Designing a nanobody against Erwinia YcgZ

The target, the two-component-system connector protein YcgZ from an unclassified Erwinia: MRQSGHESENAENHSHFISSPSLPSQQETMGKIVVEILRSGEPLNRKSLCARLLGHLEAASSQEQERHYHQLIELLFGRT

The starting nanobody, numbered sequentially rather than by an antibody scheme: QVQLVESGGGLVQAGGSLTLSCVASGRTESIYMMGWFRQAPGKEREFVAAITTSTGSTNYADSVKGRFTISRDDAKNTVYLQMNSLKPEETAVYYCAALVATTVGGRIEVDEYWGQGTQVTVSS

The site was mostly helical. One target stretch ran from R46 to E58, with the nonpolar C50, A51, L54 and L57 among charged residues, and another included H70, I73, E74, F77 and G78. All structures and outcomes here are computational predictions, not assay results. Each candidate was compared with the baseline, the best design up to that point.

1. The first candidate changed M to K at position 33 in CDR1 and T to I at position 52 in CDR2. M33 had rested on target E74 and F77, and T52 on target H70. The pair was predicted to be very harmful and was dropped. No reliable pose emerged; burying a charge beside F77 may have been costly.

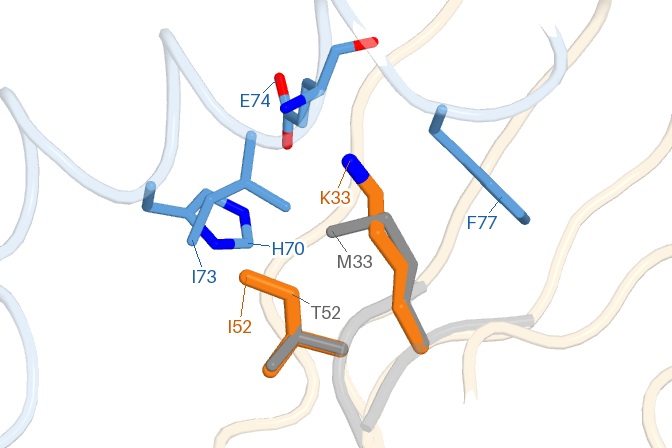
M to K at 33 and T to I at 52, overlaid on the baseline pose near H70, E74 and F77, with old side chains gray, new ones orange and target residues blue. Throughout, dashed lines are the polar contacts of just the one model drawn; the text follows the consensus of the predictions, so the two can differ.

2. In CDR3, V became F at position 110, where it had touched target C50 and A51. This scored below the baseline and was set aside. The ring kept those contacts and reached target L54, but was probably too bulky to sit comfortably against the helix.

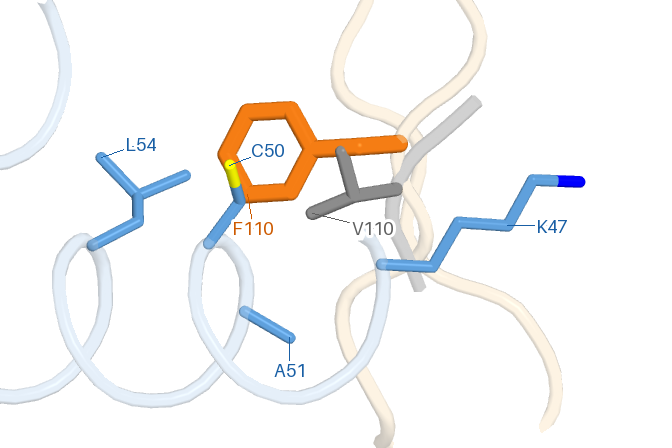
V to F at 110, beside target C50, A51 and L54.

3. Next came G to A at position 35 and L to F at position 99. G35 had only grazed target F77, while L99 lay against it. The result was a large predicted loss, and neither was kept. The model could not settle on a pose, perhaps because the added bulk crowded F77.

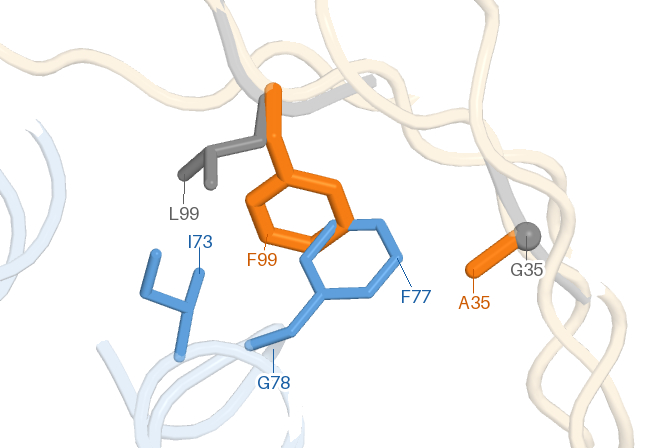
G to A at 35 and L to F at 99, overlaid on the baseline pose near target I73, F77 and G78.

4. The same two neighbors of target F77 were changed again: G to V at position 35 and L to V at position 99. This was computed to be unfavorable and was discarded. V99 still met F77, but V35 found no lasting partner. Binder A50 and A97 lost the ring, and binder E112 lost its hydrogen bond to the target G78 backbone, suggesting a disturbed pocket.

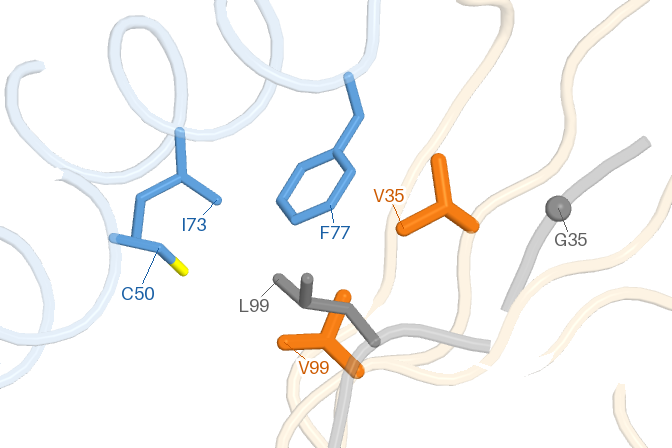
G to V at 35 and L to V at 99, with target C50, I73 and F77.

5. This candidate combined Y to V at position 32 with S to R at position 57. Y32 had covered target L54, L57, H70 and I73 and hydrogen-bonded to H70; S57 had no stable contact. The pair was predicted to destabilize the complex, so the baseline stood. V32 reached only L54. The arginine formed a salt bridge with target E66 and a hydrogen bond to the target L57 backbone, which apparently could not make up for the missing ring.

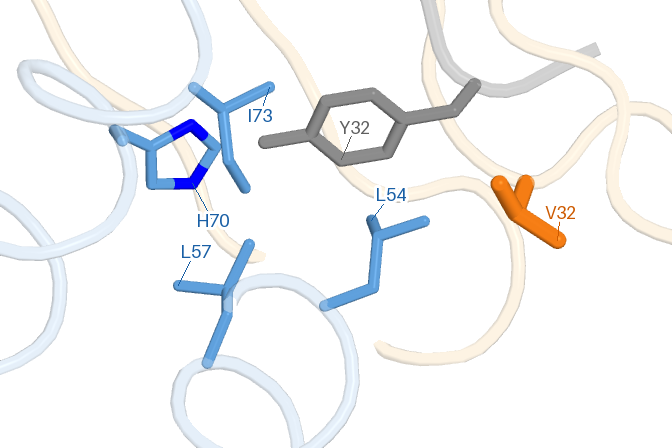
Y to V at 32, facing target L54, L57, H70 and I73.

6. I to L at position 108 came with D to G at position 111. I108 had leaned on target A51 and L54, and D111 had a salt bridge with target K47. The candidate scored below the baseline and was dropped. L108 retained only A51, the bridge vanished, and binder Y32 lost its hydrogen bond to target H70. Either substitution could have been responsible.

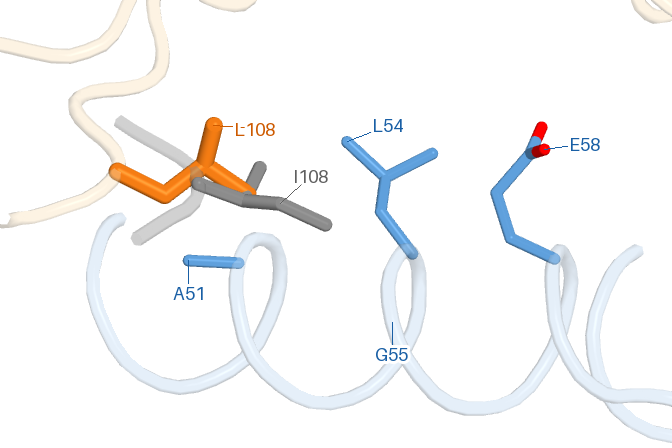
I to L at 108, near target A51, L54 and E58.

7. G to I at position 35 was paired with L to F at position 99, both again beside target F77. The pair was computed to be strongly unfavorable and was rejected. As in candidate 3, there was no dependable pose. Crowding was plausible, though neither substitution was tested alone.

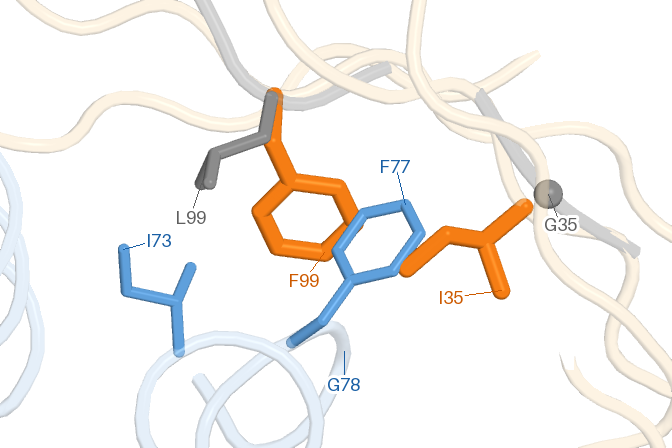
G to I at 35 and L to F at 99, overlaid on the baseline pose near target I73, F77 and G78.

8. T to I at position 52 returned, with T to R at position 103. T52 had touched target H70, while T103 had no regular partner. Together they were predicted to be helpful and became the baseline. I52 offered H70 a more hydrophobic surface, and R103 formed a salt bridge with target E58. Either might explain the gain, and the tolerance of I52 pointed to K33 as candidate 1's problem.

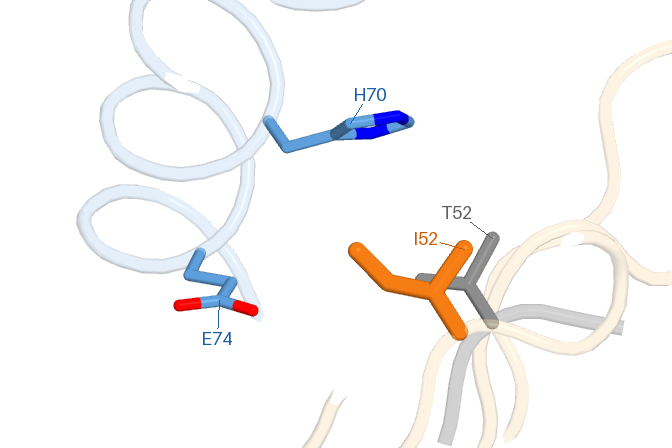
T to I at 52, beside target H70 and E74.

9. I became K at position 108, which in this baseline rested on target L54. A large predicted loss followed, and the isoleucine stayed. The lysine gained a salt bridge with target E58 but left L54, while binder Y32 lost target H70 and I73. Nonpolar packing seemed to matter more here than another charge pair.

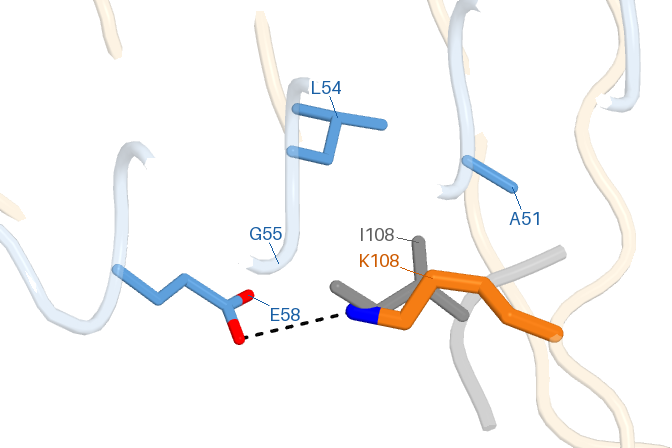
I to K at 108, near target A51, L54 and E58.

10. L to V at position 99, against target F77, was now tried alone. It scored far below the baseline and was discarded. Valine still touched the ring, but as in candidate 4, binder A50 lost F77 and binder E112 lost its hydrogen bond to target G78. Leucine's longer reach probably helped seat this region.

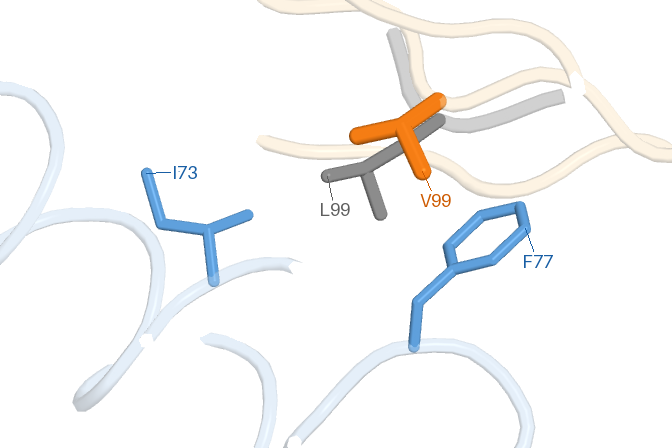
L to V at 99, with target I73 and F77.

11. The substitution was M to I at position 33, which had contacted target E74 and F77. It was predicted to stabilize the complex and was carried forward. I33 touched only F77, but binder F47 gained target G78, binder I52 gained E74 and binder T55 gained H70. Some contacts went, including binder N59's hydrogen bond to E74. The stiffer, branched side chain may have let its neighbors settle closer.

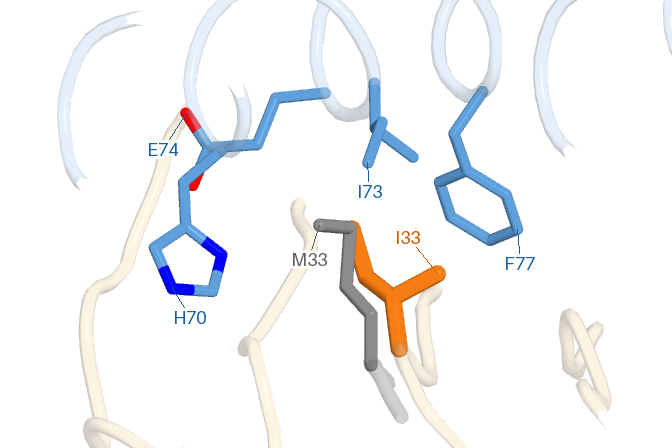
M to I at 33, near target H70, I73, E74 and F77.

12. V was changed to W at position 110, over target C50 and A51. This was predicted to be very harmful and was not kept. Tryptophan lay across target R46, K47 and C50 but left A51, and binder F47 and T55 lost their recent contacts. As with phenylalanine, a large ring appeared to fit poorly.

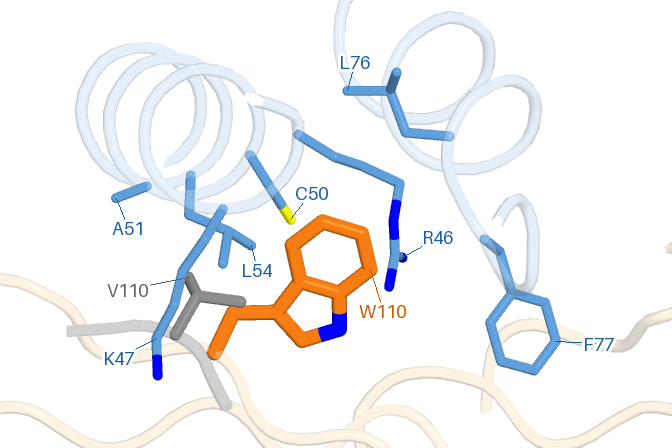
V to W at 110, with target R46, K47, C50 and A51.

13. I to S at position 33 accompanied E to V at position 109. I33 had pressed on target F77; E109 had no persistent contact. The candidate scored far below the baseline and was dropped. The pose shifted, neither new residue held the target, and binder A50 lost F77. Removing hydrophobic cover from that ring was the likelier cause, though it was not isolated.

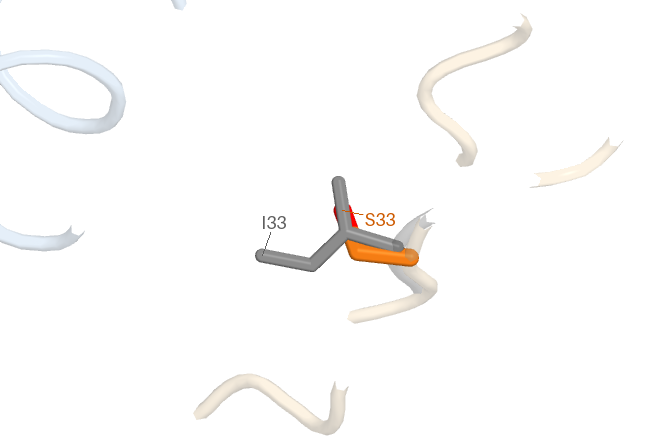
I to S at 33, with the earlier binder overlaid on the new pose and no target residue near enough to draw.

14. Two lysines were introduced, A to K at position 50 and D to K at position 111. Binder A50 had touched target F77, and D111 had paired with target K47. They were computed to be strongly unfavorable and were rejected. No trustworthy pose was found. One lysine probably crowded F77, while the other may have been repelled by K47.

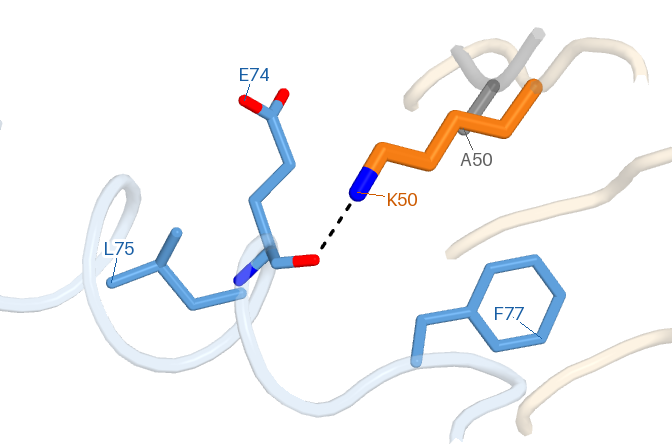
A to K at 50, near target E74, L75 and F77.

15. In CDR2, T became I at position 55 and S became R at position 57. T55 had met target H70, and S57 had just brushed target E74. This was a predicted gain and became the baseline. I55 stayed on H70, while R57 lay along E74 and formed a salt bridge with it. Both suited their partners chemically, so the credit could not be divided. Unlike candidate 5, this one kept binder Y32, which regained target L57.

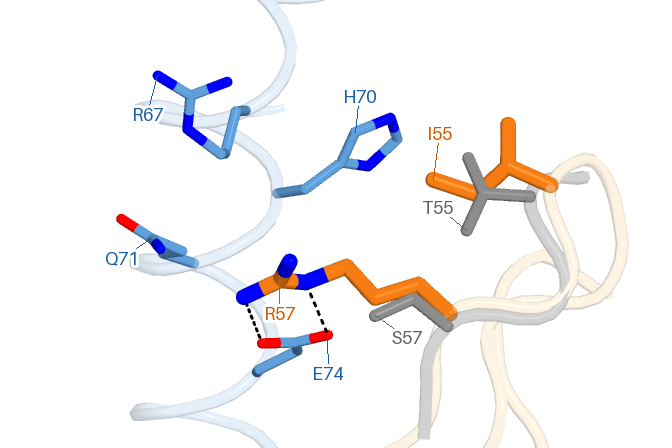
T to I at 55 and S to R at 57, with target R67, H70, Q71 and E74.

16. I became V at position 33, against target F77. This was predicted to destabilize the complex greatly, and isoleucine was retained. V33 still touched F77, and only binder F37's contact with target G78 disappeared. The contacts hardly explained so large a loss, though the shorter side chain may have left a gap.

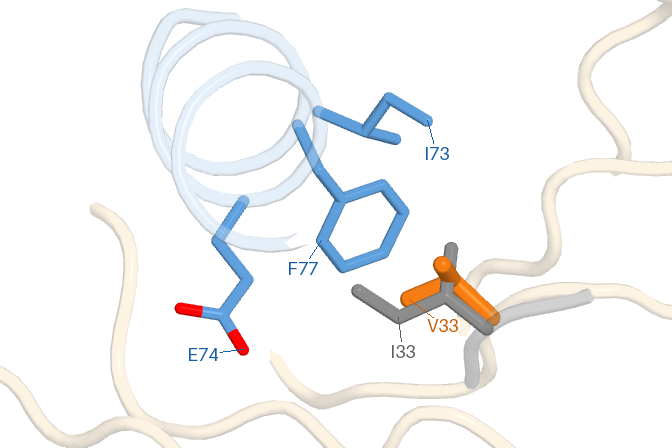
I to V at 33, beside target I73, E74 and F77.

Candidate 15 was the best design, scoring far above the start with a confidently predicted interface. It carried M to I at 33, T to I at 52 and 55, S to R at 57 and T to R at 103.

Its sequence: QVQLVESGGGLVQAGGSLTLSCVASGRTESIYIMGWFRQAPGKEREFVAAIITSIGRTNYADSVKGRFTISRDDAKNTVYLQMNSLKPEETAVYYCAALVATRVGGRIEVDEYWGQGTQVTVSS

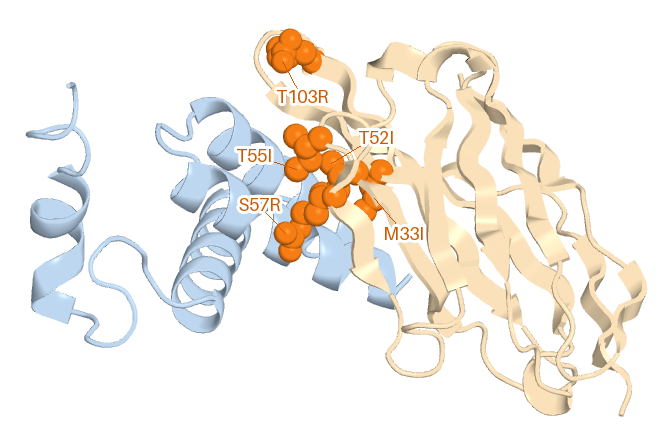
The final complex, with the target pale blue, the binder pale orange and the substituted side chains as orange spheres.

The predictions favored a close hydrophobic fit around target F77, built from binder I33, F37, F47, A50, A97 and L99, with glycine left at 35. They also favored keeping binder Y32 across target L54, L57, H70 and I73, I108 on target L54, and a compact V110 over target C50 and A51. The best design added isoleucines at 52 and 55 against target H70, and arginines at 57 and 103 opposite target E74 and E58, although these were only tested in pairs. Binder R107 and E112 completed the charged rim, pairing with target E42 and R46.

The models argued against aromatic rings at binder position 110, valine at 33 or 99, and trading the packing at 108 for a salt bridge. Less directly, they disfavored lysine, serine or extra bulk in the pocket around target F77.